The target was nucleoside hydrolase, with this sequence: MTDYPERWSQVEVTFIDGSIETYQLKVGSSFGRHLAKQAGEDNVLTLLCGPKVHSFPLASVRSWTLSEIEGKPE

The starting binder was a nanobody (VHH), numbered sequentially like the target: QVQLQESGGGLVQAGGSLRLSCAASGNGFGNFTLGWYRQAPGKERELVASIAYLRFTEYADSVKGRFTISRDNAKNTVYLQMNSLKPEDTAVYYCAAFLMRKVGDPDDEDYDYEYWGQGTQVTVSS

Modelled complex:
């Protein structure tokens, strides 16, 4: 076990225009299914990031990937 | 800045129940991933339960089916309902809050993304 007992995950969002944005949050990788279900219901990918709420219409998003990362983000 | 204050700890007999509360002050409560952690004497701090967004929950295997995490965004409060308590649940329980961050954003480098309460003691007698 690390000094940080559970893992951070990373979400990498690729937009239709080819740009990429990367987000990190304190969840396990099973959150990816929850995020996908919520985005499908809302027709918007919503990321609750710091003090902000980012909302991306699904038409603007090509794909996203959620994966676990080792250790605490910098 | 966010401040977290736990309450609801105490002494309880094995098989009993307790409900912990953690009140958060400050902005942005709805965006936090909230969690309960515990540390018993001589052991490492461990995750007990966490809740992200409105209702995405994760639990330690040792507490599944006995503990339930929930949040009330109107009251800026997260709860841990602990049922069927065992002596091995004896520990200091900490509330923690974590924010999602955007990688490579200079503005995000200046924010704290991890906050901890002071802890509340739970003692389960046999």
């Amino acid at each position: 076990m690390t000094d940080y007992p559970e893992r951070w995950s990373q979400v990498e969002v690729t937009f239709i225009d080819g740009s990429i944005e990367t987000y990190q949050l304190k969840v396990g990788s099973s959150f990816g299914r929850h995020l996908a279900k919520q985005a499908g219901e809302d027709n918007v990918l919503t990321l609750l990031c710091g003090p902000k709420v980012h909302s991306f219409p699904l038409a603007s998003v090509r794909s996203w990937t959620l994966s676990e990362i080792e250790g605490k983000p910098e | 800045q966010v401040q977290l204050q736990e309450s609801g700890g105490g002494l309880v007999q094995a098989g009993g129940s307790l409900r912990l509360s953690c009140a958060a002050s400050g902005n942005g409560f709805g965006n936090f991933t909230l969690g309960w952690y515990r540390q018993a004497p001589g052991k490492e701090r461990e995750l007990v339960a966490s809740i992200a967004y409105l209702r995405f929950t994760e639990y330690a295997d040792s507490v599944k089916g006995r503990f339930t995490i929930s949040r009330d965004n109107a009251k800026n409060t997260v709860y841990l309902q602990m049922n069927s308590l065992k002596p091995e649940d004896t520990a200091v329980y900490y509330c923690a809050a974590f924010l999602m961050r955007k990688v490579g954003d200079p503005d995000d480098e200046d924010y704290d993304y991890e906050y901890w309460g002071q802890g509340t003691q739970v003692t389960v007698s046999s």

All structures and binding outcomes described here were predicted by computation rather than measured.

## Trial 1: T33S, V103S and E114Y

Combining T33S in CDR1 with V103S and E114Y in CDR3 was computed to be strongly unfavorable relative to the starting design. V103 had packed against target T22 and Q24, E114 had formed a salt bridge with target K72, and T33 had only grazed the surface. The variant could not be placed reliably. Losing the valine's nonpolar bulk or the glutamate's charge may have mattered, but the effects were not separated.

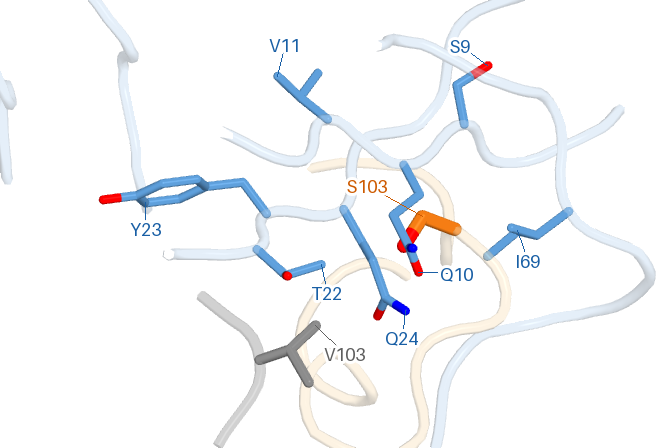
V103S overlaid on the earlier pose, with the old side chain gray, the new one orange and target residues, including T22, Y23 and Q24, blue. The close-ups each come from a single predicted structure, whose polar contacts are dashed; some don't hold up in repeat predictions, and the text doesn't count them.

## Trial 2: N31W, Y53H and R101W

With N31W, Y53H and R101W, one in each CDR, the nanobody came out far behind the starting design in the prediction. N31 had hydrogen-bonded to the target backbone at G50 and K52, Y53 at T46 and L48, and R101 at Q24 and E74. No dependable pose emerged, perhaps because such bonds require a reach and direction that the replacements could not reproduce.

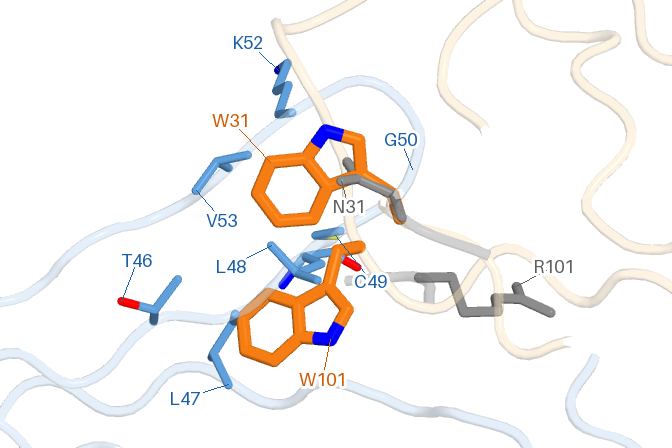
R101W and N31W overlaid on the earlier pose, with target residues including L48, G50 and K52.

## Trial 3: G28L

The CDR1 substitution G28L came out ahead in the prediction and was carried forward in the best design so far. Glycine had made no lasting contact, whereas leucine rested against target P51. A proline ring offers a nonpolar surface, and covering it with an aliphatic side chain probably supplied the gain.

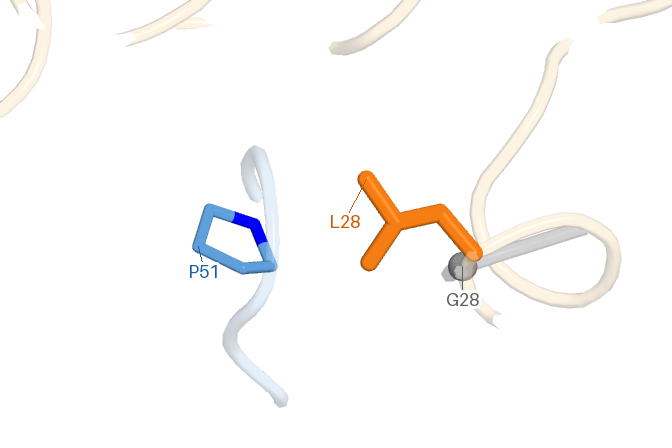
G28L beside target P51.

## Trial 4: F56Y

F56Y, in CDR2, came out about level with the best design so far in the prediction and was not kept. Both rings lay against target V27, S30, F31 and H34, and tyrosine added a hydrogen bond to the backbone of target F31. That bond may only have repaid the cost of taking the hydroxyl out of water.

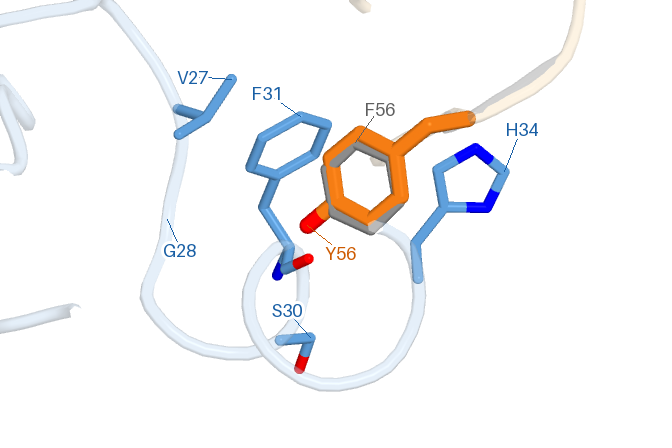
F56Y with target V27, G28, S30, F31 and H34.

## Trial 5: K102W

In CDR3, K102W was computed to be highly unfavorable. Lysine had lain along target E21 and Y23 and formed a salt bridge with the glutamate; with tryptophan, the complex had no reliable arrangement. This patch of strand seemed to suit a slender chain with a positive tip better than a broad, neutral ring.

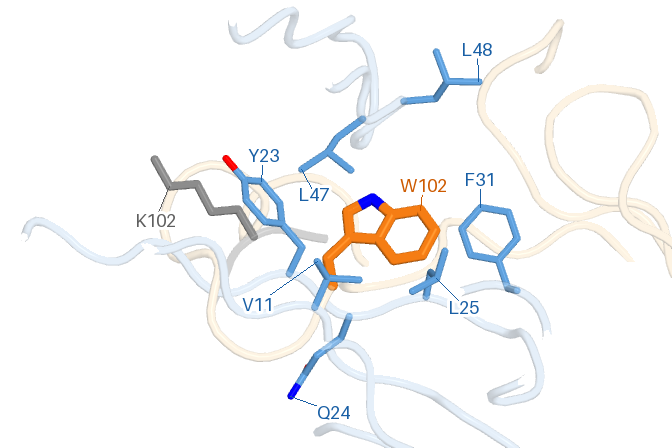
K102W overlaid on the earlier pose, with target residues including Y23, Q24 and L25.

## Trial 6: Y111D

The CDR3 substitution Y111D left the nanobody far behind the best design so far in the prediction. Tyrosine had packed against target P51, while aspartate found no stable partner. Hydrogen bonds also vanished from binder N31, Y53 and M100 to target K52, T46 and G50, respectively, suggesting that the ring had helped seat a wider part of the interface.

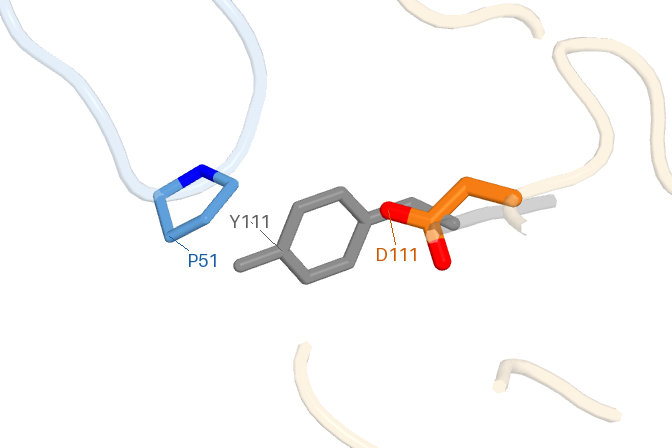
Y111D beside target P51.

## Trial 7: G30S, R55G and P106D

Together, G30S in CDR1, R55G in CDR2 and P106D in CDR3 were computed to be favorable, and they joined G28L in the best design so far. Before and after, binder position 30 only brushed target L48, position 55 only brushed target H34, and position 106 had no persistent contact. These contacts did not explain the gain, and no single substitution could be credited.

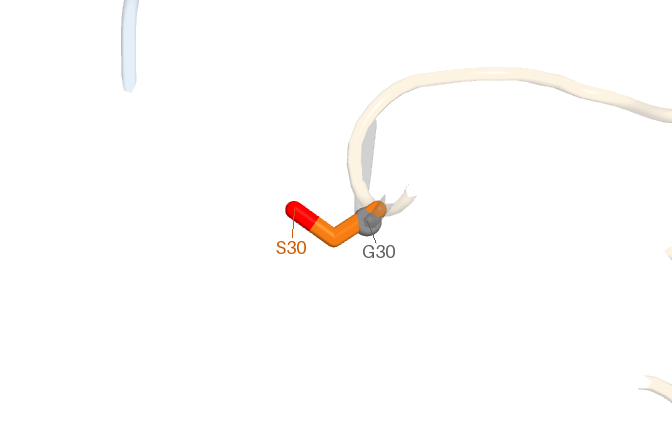
G30S, with no target residue near enough to be drawn.

## Trial 8: Y53F, Y59E and Y111W

A variant carrying Y53F and Y59E in CDR2 and Y111W in CDR3 came out far behind in the prediction. F53 still packed against target F31 and L48 and added L47, but lacked the hydrogen bond to the target T46 backbone. W111 kept target P51 but lost G50, and position 59 remained out of steady contact. Binder L54 also lost its packing against target F31 and L35 while gaining a backbone hydrogen bond to H34. The missing hydroxyl at position 53 was one plausible cause among several.

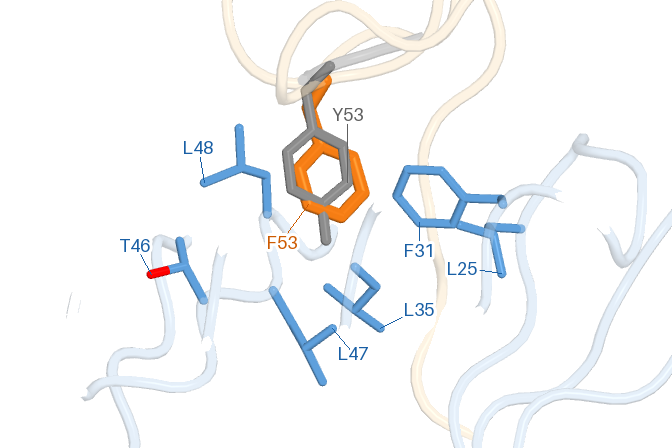
Y53F with target residues including F31, T46, L47 and L48.

## Trial 9: F56Y

Tried again on the updated design, F56Y was computed to be roughly neutral, and phenylalanine stayed. Packing against target V27, S30, F31 and H34 was preserved, and this time tyrosine hydrogen-bonded to the backbone of target G28. Two similar outcomes with different hydrogen bond partners suggested that the ring did most of the work.

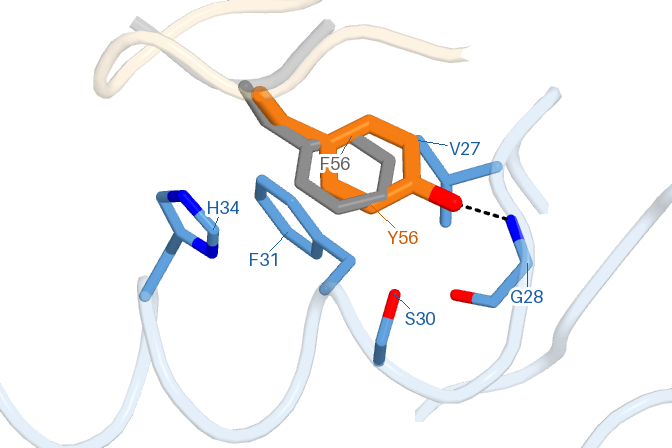
F56Y among target V27, G28, S30, F31 and H34.

## Trial 10: T33Y

The CDR1 substitution T33Y was computed to be unfavorable by a wide margin. Threonine had sat against target K26, whereas tyrosine reached target F31 and L48 and hydrogen-bonded to the latter's backbone. The pose shifted, and although contacts formed elsewhere, binder Y53 and L54 both lost target F31. The larger ring apparently competed for a surface that CDR2 already covered.

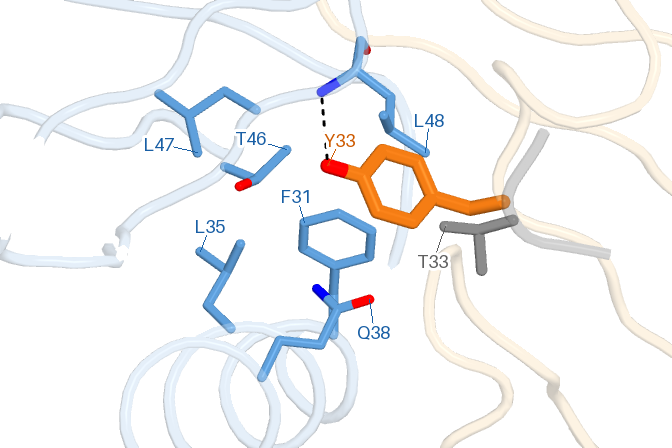
T33Y with target residues including F31 and L48, the old binder overlaid on the new pose.

## Trial 11: Y53L

With Y53L in CDR2, the design fell far behind in the prediction. Leucine retained contact with target L48 but lost both the packing against target F31 and the hydrogen bond to T46. A new salt bridge between binder E58 and target R7 evidently did not compensate. Nonpolar character alone seemed insufficient at this position.

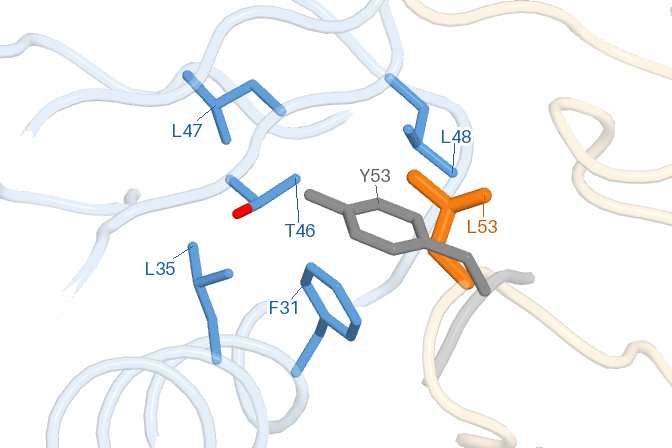
Y53L with target F31, L35, T46, L47 and L48.

## Trial 12: T33S, E58R and K102G

The combination of T33S, E58R and K102G, spanning all three CDRs, was computed to be strongly unfavorable. T33 had packed against target K26, E58 had hydrogen-bonded to the target G28 backbone, and K102 had paired with target E21. The variant's placement was too uncertain to assign contacts. An arginine side chain cannot replace glutamate as a hydrogen bond acceptor, and glycine cannot form a salt bridge, so either might have contributed.

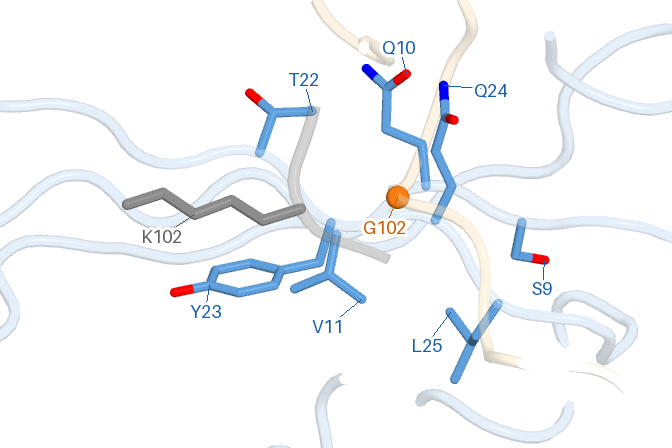
K102G overlaid on the earlier pose, with target residues including T22, Y23 and Q24.

## Trial 13: L28I, K102L and Y111D

L28I in CDR1, with K102L and Y111D in CDR3, came out far behind the best design so far in the prediction. The nanobody adopted a different pose, in which positions 28 and 111 both left target P51, and L102 met target L48 and V53 instead of E21 and Y23. Y111D had been damaging alone, so this result said little about isoleucine at position 28.

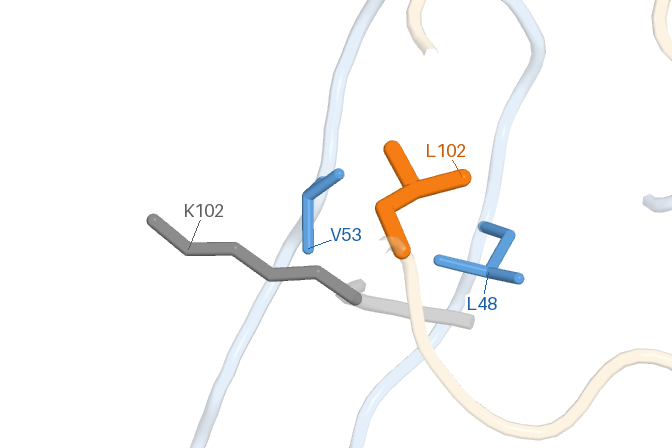
K102L with target L48 and V53, the old binder overlaid on the new pose.

## Trial 14: R101Y

On its own, R101Y in CDR3 was computed to be highly unfavorable. R101 had formed a backbone-to-backbone hydrogen bond with target Q24; Y101, in a different pose, merely skimmed target L48. Tyrosine has the same backbone groups, so the effect was presumably indirect, with its rigid ring fitting poorly where the loop met the target strand.

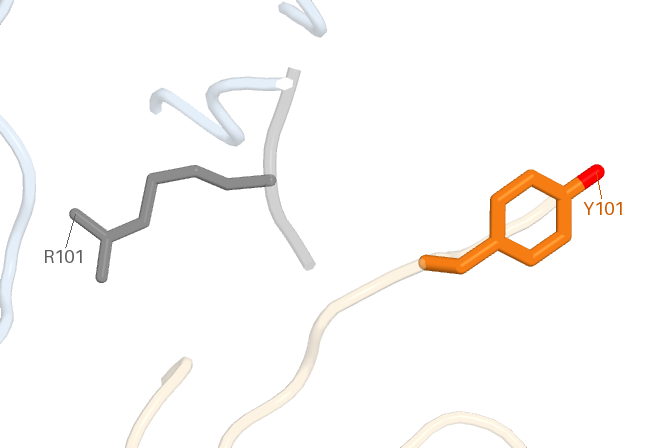
R101Y, the old binder overlaid on the new pose, with no target residue near enough to be drawn.

## Trial 15: L54F, L99W and Y111D

Introducing L54F in CDR2 with L99W and Y111D in CDR3 put the design far behind in the prediction. L54 had nestled among the helical target residues F31, H34, L35 and Q38, whereas F54 packed against target Q38 and T46 and hydrogen-bonded through its backbone to H34. W99 kept target G50 and added P51, while D111 lost both. With Y111D present, the cost of the two larger rings remained uncertain.

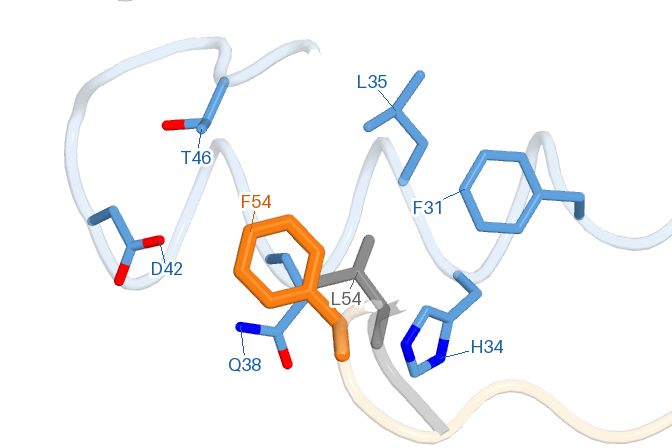
L54F with target residues including F31, H34, L35, Q38 and T46.

## Trial 16: Y53F

Made alone, Y53F was computed to be strongly unfavorable. The ring again kept target F31 and L48 and gained L47, but the hydrogen bond to the target T46 backbone disappeared. Among changes elsewhere, binder F98 lost target W8. Because only a hydroxyl had been removed, this was the clearest evidence that its hydrogen bond mattered, in contrast to the dispensable hydroxyl at position 56.

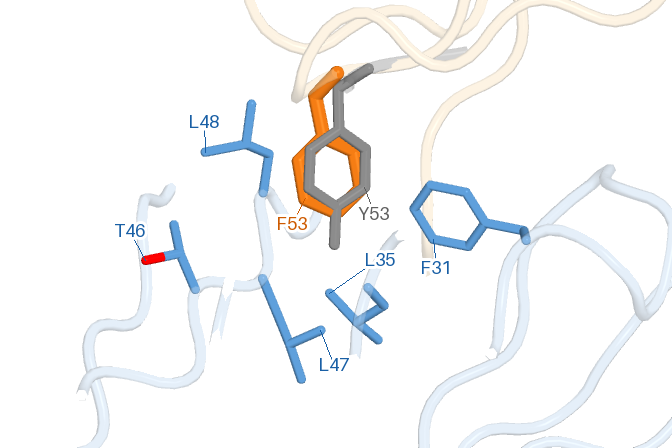
Y53F with target F31, L35, T46, L47 and L48.

## Trial 17: G55L, K102R and Y113I

G55L in CDR2, together with K102R and Y113I in CDR3, came out far behind in the prediction. G55 and Y113 had made only glancing contact with target H34 and G50, respectively, while K102 had formed the salt bridge to target E21. No trustworthy pose was found. Arginine preserved the charge, so its larger tip or either accompanying substitution could have been responsible.

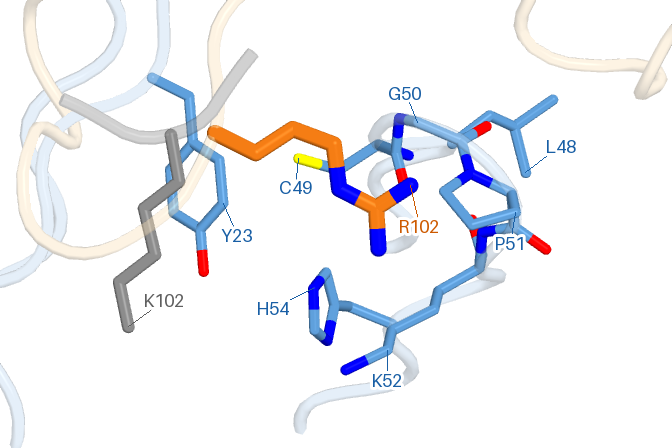
K102R overlaid on the earlier pose, with target residues including Y23, L48 and C49.

## What the predictions favored

The best design overall came from trial 7. It carried G28L, G30S, R55G and P106D, and came out far ahead of the start in the prediction, with a confidently modelled interface.

Its sequence was: QVQLQESGGGLVQAGGSLRLSCAASGNLFSNFTLGWYRQAPGKERELVASIAYLGFTEYADSVKGRFTISRDNAKNTVYLQMNSLKPEDTAVYYCAAFLMRKVGDDDDEDYDYEYWGQGTQVTVSS

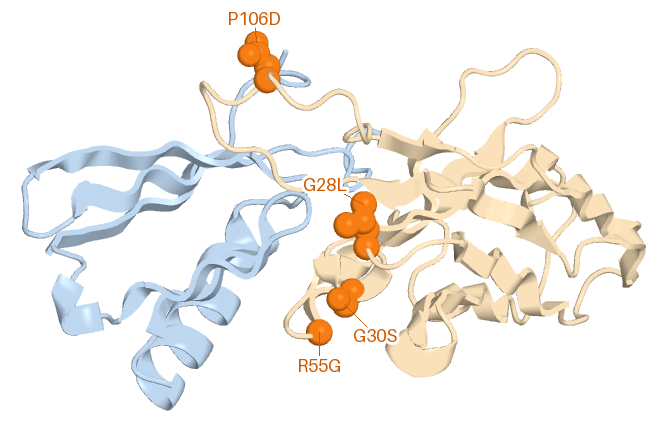
The whole final complex, with the target pale blue, the binder pale orange and the side chains that differ from the start as orange spheres.

The predictions favored a CDR3 that paired its backbone with target T22 and Q24 through V103 and R101, with lysine at position 102 facing target E21. Binder M100, never varied, packed between target Y23, L25 and L47 to C49. Target P51 was best served by leucine at binder position 28 and tyrosine at 111. In CDR2, position 53 called for both an aromatic ring and its hydroxyl, position 56 accepted phenylalanine or tyrosine, and L54 covered the target helix.

The substitutions to avoid, according to the predictions, were bulky aromatics at binder positions 33, 101 and 102, aspartate at 111, and loss of the hydroxyl at 53. The only gain traced to a single substitution came from adding nonpolar contact at a position that had previously made no steady contact.